# Engineering a minibinder against a bacterial Tyr recombinase domain-containing protein

The target is a Tyr recombinase domain-containing protein from bacteria.

Target sequence: MKPPKKIKNSARRVREHLTPAEIDALIHAAKSTGRHGLRDATMILMAFRHGLRVSELVSLRWSHVDLKQGLLYVVRLKNGIASQHPLFGPELRALRQLQRDYPDTDYIFMSERLSPMTTDTFRKIVARAGELAKIGMPIHPHMLRHSTGFKLANDGRDTRSIQHYLGHKNIQHTVRYTEIAAIRFKEFWND

Starting binder: SDEEYEKKEEEFGKEFKELMKEFEKAKSDEEIKEALDDFFRKGYKIFGDKEIVFALFLIYFFYQ

Computed backbone of the complex, before any changes:
Amino acid sequence: MKPPKKIKNSARRVREHLTPAEIDALIHAAKSTGRHGLRDATMILMAFRHGLRVSELVSLRWSHVDLKQGLLYVVRLKNGIASQHPLFGPELRALRQLQRDYPDTDYIFMSERLSPMTTDTFRKIVARAGELAKIGMPIHPHMLRHSTGFKLANDGRDTRSIQHYLGHKNIQHTVRYTEIAAIRFKEFWND
Amino acid sequence: SDEEYEKKEEEFGKEFKELMKEFEKAKSDEEIKEALDDFFRKGYKIFGDKEIVFALFLIYFFYQ
């Protein structure tokens, strides 16, 4: 018997984001394979935690990091002003180890031949990690960035803490606009 | 492809900039709601997926 609408999920739809558990599985798979497991795992972690574009991730330099204060300075294309993101224990430990593993480099993430990491190489790293983690769909770097947004939407984050973290100029406007946006998003797509 | 995706994000970023300008001009919650509806419609035209549009809005609003 064949149901009229029963098709394998993999054949019908591909998600464009990962759950937090799938992110953890991806990081674990990347860390446990190849000669550069710590580097690859750290790239995935930071892309997810900071919502980085692939171009921003591979362009990160040690001058963008303050390991003593636990700060990452991110330059965004939107306005050209660097924003400050906190770095937490796992990232700090990983970054300190990477600095020891790849001494005297300008870029944080270096290739095997000690040139800067490329977007193409990171795409291959992510795709392989997804296969090894058996996630059941192809994984692309932009999905890491989408996953950041889905986590923000799903966790009901304390908007005040997020605004403080990101250095927003007017906290009350940010809370008001995001609350209205969530309501309009739900209502806009209703009949 | 990655190039197609980056072009979609560039277009989305331009629409997000326009949304921020509309927020500055708005004198009422109704004007904010109208600007958001217009933005979500345009974002849907770009990505074809309403949940991706909302996820990216949050990233642009909070992380950029």

All structures and binding effects here are model predictions, and experiments might show otherwise.

## Round 1

The starting binder, our first template, receives L36→M/K50→F/F54→G/F61→N. Binder L36 lies against target I180, A181 and R184, K50 against F185 and W189, F54 against a patch including A153 and F185, and F61 against T174, Y177 and T178.

With these replacements, predicted binding weakens, and the template stays. Binder M36 and F50 find hydrophobic partners, but G54 only grazes the target and N61 trades its packing for a backbone hydrogen bond to target H168. Losing the rings at 54 and 61 probably leaves nonpolar surface uncovered.

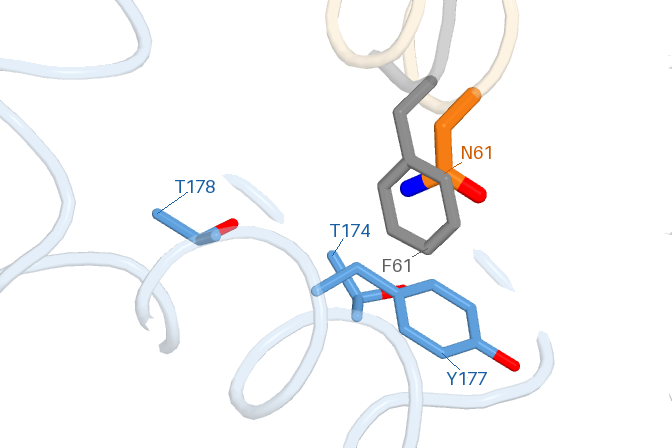
Binder F61→N beside target T174, Y177 and T178, with the old side chain gray, the new one orange and target residues blue. Here and below, any dashes link polar atoms that lie close in one sampled model; the discussion ignores those that don't recur across predictions.

## Round 2

Next comes D2→W/F40→W/K50→P/Y63→F. Binder D2 forms a salt bridge with target R123, F40 contacts R184, F185 and F188, and K50 meets F185 and W189. Binder Y63 sits among target H50, H85, T148, L152 and L166.

The predicted effect on target binding is a probable improvement, and this variant becomes the template. Binder W40 reaches target A181, P50 keeps F185 and W189, and F63 retains most of tyrosine's packing, while W2 loses the salt bridge. The larger ring at 40 may fill space better, and proline may steady the start of helix 3, but neither is tested alone.

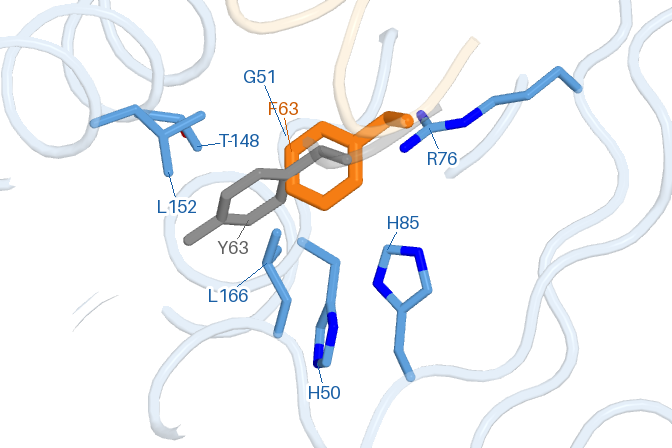
Binder Y63→F among target H50, H85, T148, L152 and L166.

## Round 3

The replacements are D38→L/L56→F/Y60→I/F61→W. Binder D38 skims target M1, L56 rests on H146, Y60 hydrogen-bonds to R53, and F61 covers T174, Y177 and T178.

In predicted binding, this variant falls far short of the template and is dropped. No reliable bound arrangement emerges, so contacts cannot explain the result. The larger rings at 56 and 61 may crowd the binding face of helix 3.

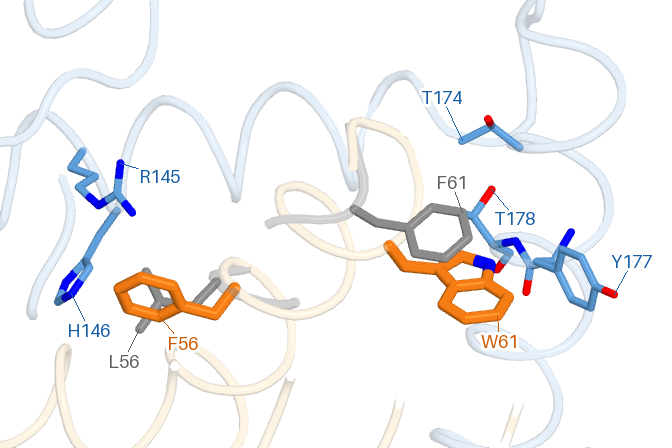
Binder F61→W/L56→F, overlaid on the template's pose, near target R145, H146, T174, Y177 and T178.

## Round 4

Y5→Q/Y60→Q exchanges two tyrosines. Binder Y5 lies against target H142 and H146 and hydrogen-bonds to the latter, while Y60 hydrogen-bonds to target R53.

After these replacements, the computed affinity is lower, so neither is kept. Binder Q5 preserves the hydrogen bond to target H146 but loses the packing there, and Q60 only brushes R53 and R145. A hydrogen bond alone may not substitute for the ring at position 5.

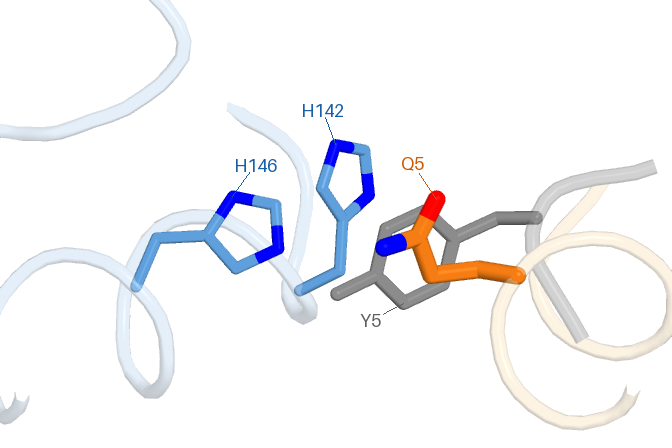
Binder Y5→Q beside target H142 and H146.

## Round 5

I52→R/L58→A alters helix 3. Binder I52 contacts target E16, H146 and F150, and L58 contacts target L152, A153 and T178.

Introduced into the template, the pair produces a large loss in predicted binding and is discarded. Binder R52 gains a salt bridge to target E16 but leaves F150, and A58 reaches only target G149. The new charge pair apparently cannot repay the lost hydrophobic packing.

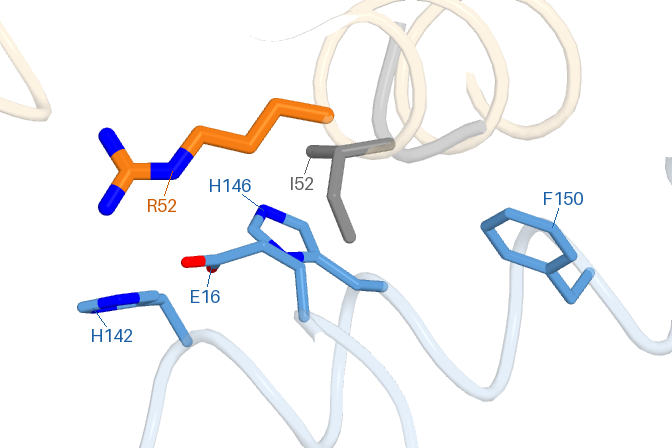
Binder I52→R with target E16, H142, H146 and F150.

## Round 6

This round tests E9→R/A55→Y. Binder E9 forms salt bridges with target R53 and R145, and A55 sits against target G149 and F150.

With these replacements, modelled binding weakens sharply, and the template is unchanged. The binder shifts, placing R9 on target H142 and Y55 on target I7, A11 and V14. Arginine is probably repelled by its basic neighbors, and tyrosine is probably too large for alanine's niche.

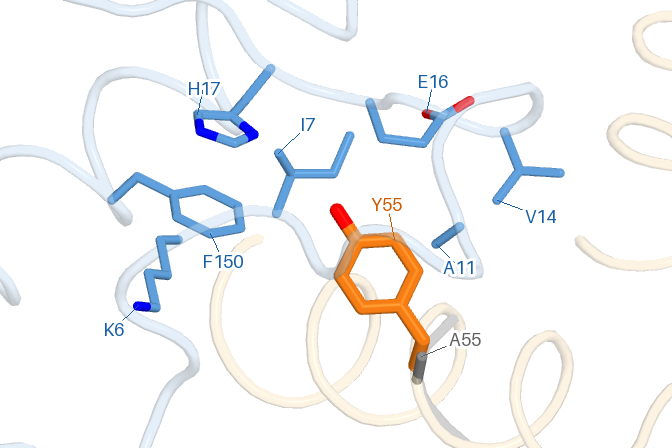
Binder A55→Y, with the old binder overlaid on the new pose, near target I7, A11, V14 and F150.

## Round 7

The next set is G13→E/D49→N/I59→V/Y60→M. Binder G13 and D49 have no consistent partners, I59 contacts target R145 and G149, and Y60 hydrogen-bonds to target R53.

The computed effect on binding is a probable improvement, and all four replacements enter the template. Binder E13 forms a salt bridge with target R53, and V59 fits against target G51, R145 and T148. Binder N49 and M60 make only glancing contact. The added charge pair plausibly outweighs the lost hydrogen bond, although valine's fit may also contribute.

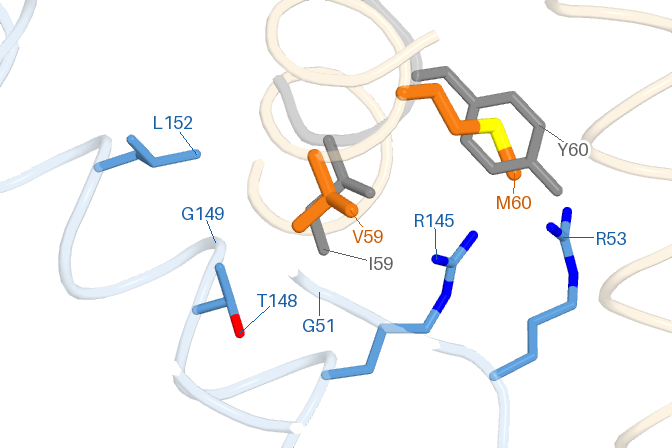
Binder I59→V/Y60→M with target G51, R53, R145, T148 and G149.

## Round 8

K17→E/F61→M follows. Binder K17 has no lasting target contact, while F61 covers target T174, Y177 and T178.

This variant outperforms the template in predicted binding and takes its place. Binder M61 keeps target Y177 and T178, and E17 just reaches target N79. Flexible, nonpolar methionine may fit more easily than a ring while preserving packing that asparagine lost. Glutamate may also suit this generally basic target, though the contacts settle neither idea.

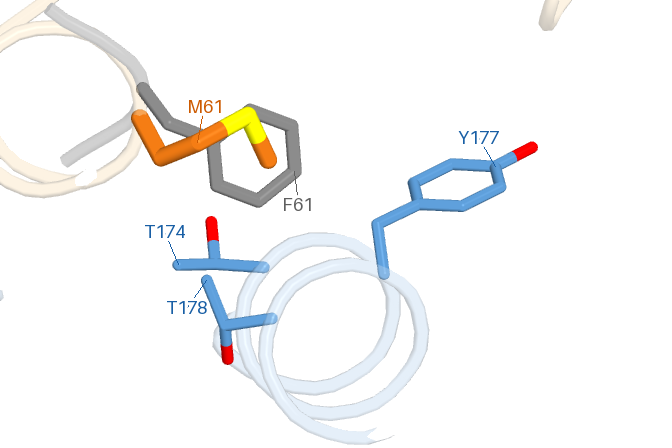
Binder F61→M against target T174, Y177 and T178.

## Round 9

P50→V/I52→T changes the start of helix 3. Binder P50 lies on target F185 and W189, and I52 on target E16, H146 and F150.

After these replacements, the expected affinity is much lower, and the template stands. Binder V50 keeps only target W189, while T52 loses F150 and scarcely meets E16 or H146. Reduced packing is a likely cause, and both new residues are also relatively poor helix formers.

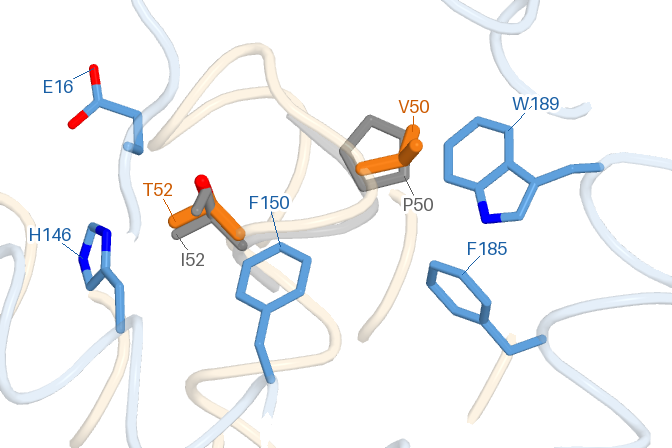
Binder P50→V/I52→T with target E16, H146, F150, F185 and W189.

## Round 10

The template now receives W2→D/E13→G/F23→L/V59→T. Binder W2 leans on target R123, E13 pairs with R53, F23 touches Y177, and V59 meets G51, R145 and T148.

Together these produce a large loss in computed binding, and none is retained. Binder D2 forms a salt bridge with target R123, L23 keeps Y177, and T59 hydrogen-bonds to the target backbone at R145 and G149. Binder G13, however, loses the salt bridge to target R53. That loss, a glycine within a helix and the cost of burying a hydroxyl may all contribute.

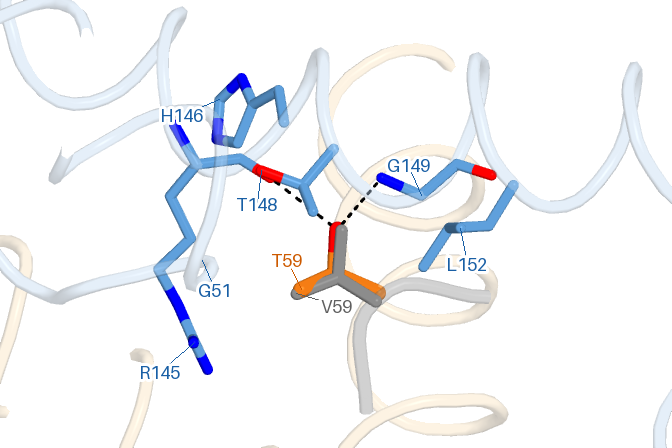
Binder V59→T near target G51, R145, T148 and G149.

## Round 11

Consider L36→K/A55→R/F63→S/Q64→R. Binder L36 contacts target I180, A181 and R184, and A55 contacts G149 and F150. In this template, F63 nestles among target H50, H85 and Y165, while Q64 makes only light contact.

With these replacements, predicted binding weakens greatly, and the variant is set aside. The binder shifts: K36 disengages, and S63 exchanges aromatic packing for a hydrogen bond to target R76. Binder R55 keeps alanine's partners, and R64 remains peripheral. Lost nonpolar contact at 36 and 63 probably matters, perhaps alongside crowding at 55.

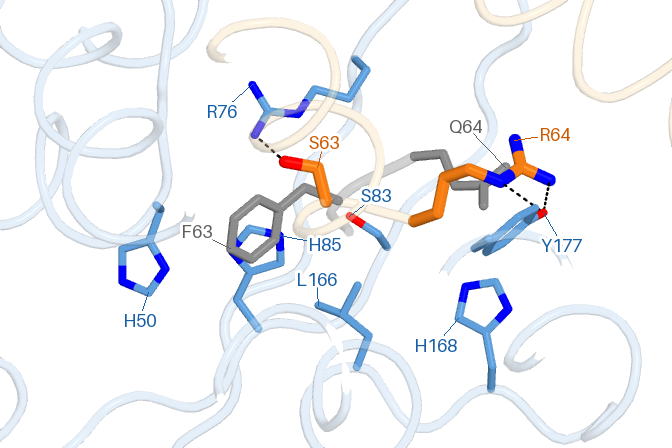
Binder F63→S/Q64→R with target H50, R76, S83 and H85.

## Round 12

The replacements are K14→M/K33→I/F54→I/F63→Q. Binder K14 has no regular partner, K33 touches target R184, F54 covers A153, A182 and F185, and F63 meets H50, H85 and Y165.

The modelled effect on binding is a probable impairment, and a large one, so the template remains. Binder M14 grazes target K78, I33 keeps R184, and I54 contacts F150 and F185 but leaves the alanines. Binder Q63 hydrogen-bonds to target R76 and the H50 backbone. These contacts seem a poor exchange for well-seated rings.

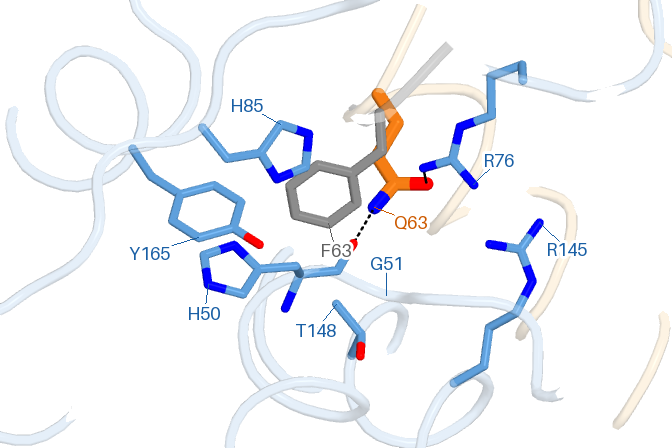
Binder F63→Q among target H50, R76, H85 and Y165.

## Round 13

Y5→E/Y44→K/E51→A/F57→N spans all three helices. Binder Y5 engages target H142 and H146, Y44 touches W189, E51 touches F150, and F57 touches A181.

This variant greatly underperforms the template in predicted binding and is not kept. The pose moves, with binder E5 losing target H146 and K44 losing W189. Binder A51 stays on target F150, and N57 hydrogen-bonds to target Y177. Replacing aromatic side chains with polar ones probably removes too much buried surface.

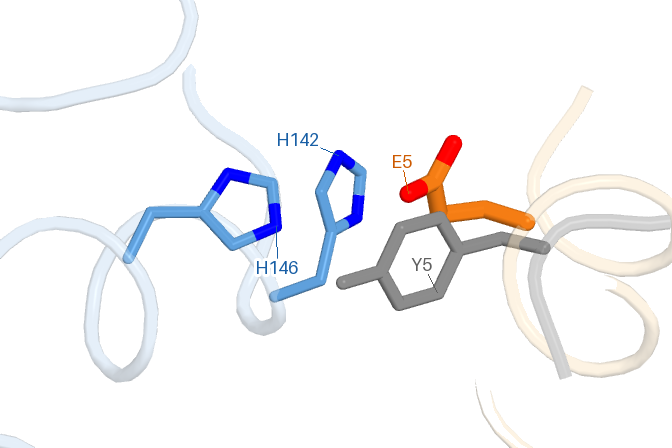
Binder Y5→E beside target H142 and H146.

## Round 14

Next is D37→S/P50→K/V59→I/F62→S. Binder D37 forms a salt bridge with target R184, P50 contacts F185 and W189, and V59 contacts G51, R145 and T148. Binder F62 is surrounded by target L152, I162, Y165, L166 and T174.

After these replacements, the computed affinity is far lower, and all are discarded. Binder K50 and I59 keep the existing partners, but S37 offers target R184 only a hydrogen bond. Binder S62 hydrogen-bonds to target H85 and retains only L166 from its former pocket. Emptying that hydrophobic pocket is a plausible main cost.

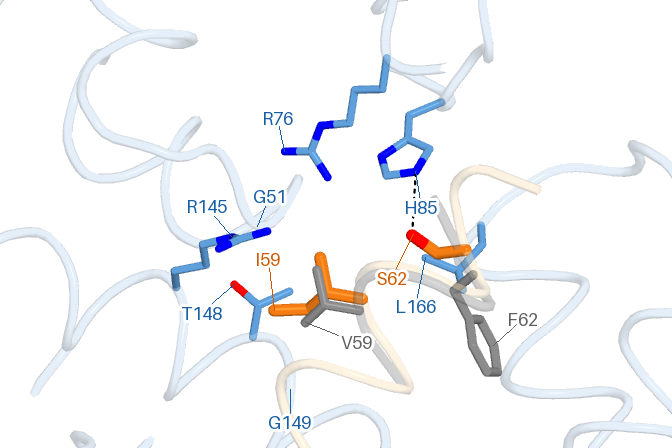
Binder F62→S/V59→I with target G51, H85, R145, T148 and L166.

## Round 15

This round tests W2→E/E13→G/A55→D/V59→I. Binder W2 rests on target R123, E13 pairs with R53, A55 meets G149 and F150, and V59 meets G51, R145 and T148.

Introduced into the template, the set produces a large loss in expected binding and is dropped. Binder E2 hydrogen-bonds to target H142, but G13 loses R53, D55 loses F150, and I59 trades G51 and T148 for G149. Burying a carboxylate at 55 and removing the salt bridge at 13 are both likely penalties.

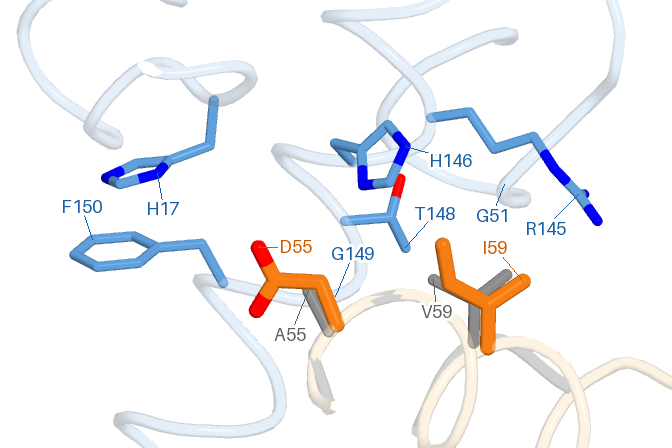
Binder V59→I/A55→D near target G51, R145, T148, G149 and F150.

## Round 16

E51→P/A55→R alters neighboring turns of helix 3. Both original residues contact target F150, and binder A55 also meets target G149.

With this pair, modelled binding weakens, and the template is retained. Binder P51 leaves target F150, whereas R55 keeps alanine's contacts and adds a hydrogen bond to target H17. Arginine may fit this close approach only with strain, although the proline could equally explain the decline.

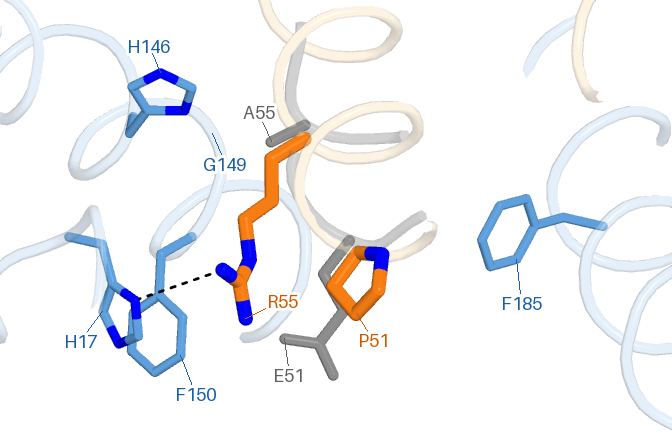
Binder A55→R/E51→P with target H17, G149, F150 and F185.

## Round 17

The replacements are Y5→F/W40→M. Binder Y5 lies on target H142 and H146, hydrogen-bonding to H146, and W40 covers target A181, F185 and F188.

The predicted effect on binding is a probable severe impairment, so neither is adopted. Binder F5 keeps target H142 but loses H146 entirely, while M40 contacts target R184, F185, F188 and W189. Together with round 4, this suggests that position 5 uses both ring and hydroxyl, though losing tryptophan's broad surface may matter too.

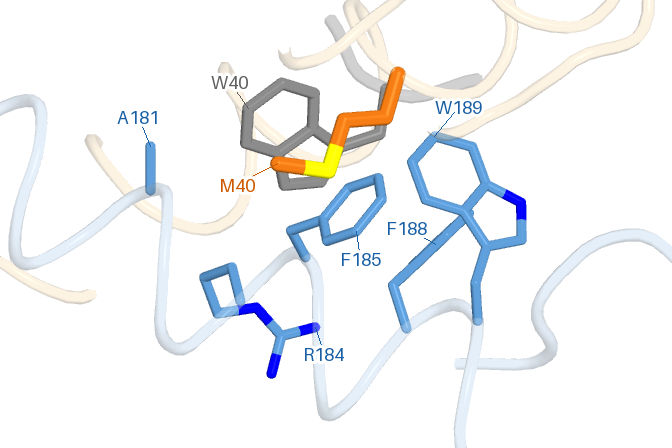
Binder W40→M with target A181, R184, F185, F188 and W189.

## The resulting design

The best design is the template from round 8, with predicted binding far better than that of the starting binder. It carries D2→W/F40→W/K50→P/Y63→F from round 2, G13→E/D49→N/I59→V/Y60→M from round 7, and K17→E/F61→M from round 8.

Final sequence: SWEEYEKKEEEFEKEFEELMKEFEKAKSDEEIKEALDDFWRKGYKIFGNPEIVFALFLVMMFFQ

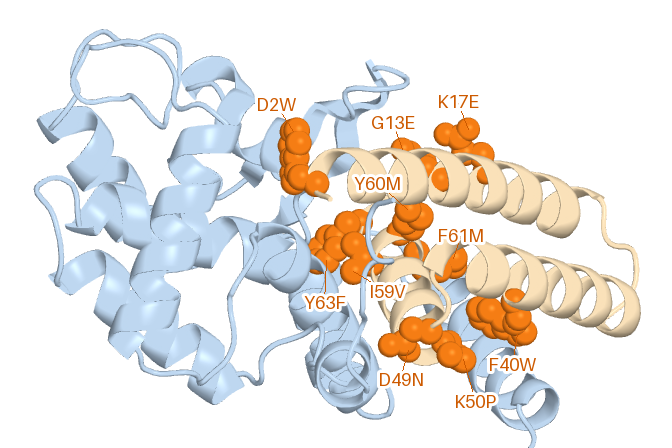
The whole final complex, with the target pale blue, the binder pale orange and side chains that differ from the start as orange spheres.

## What this target wants from a binder

Every round changes several residues, so preferences at single positions are inferences. The predictions favor a nonpolar face on binder helix 3, with phenylalanines at 54, 62 and 63 and aliphatic side chains at 52 and 58. Fit appears to matter more than bulk: the favored design has proline at 50, a small alanine at 55 against target G149 and F150, valine at 59 and flexible methionine at 61.

On binder helix 2, the predictions favor hydrophobic L36 and aromatic W40 and Y44 over the target helix spanning I180 to W189, with D29 and D37 pairing with target R176 and R184. On helix 1, they favor tyrosine at 5 against target H142 and H146, and glutamates at 9 and 13 facing target R145 and R53.

The predictions disfavor large or charged residues at binder position 55, a positive charge at 9, and polar or much smaller substitutes for the hydrophobic anchors, even when those substitutes gain a hydrogen bond or salt bridge.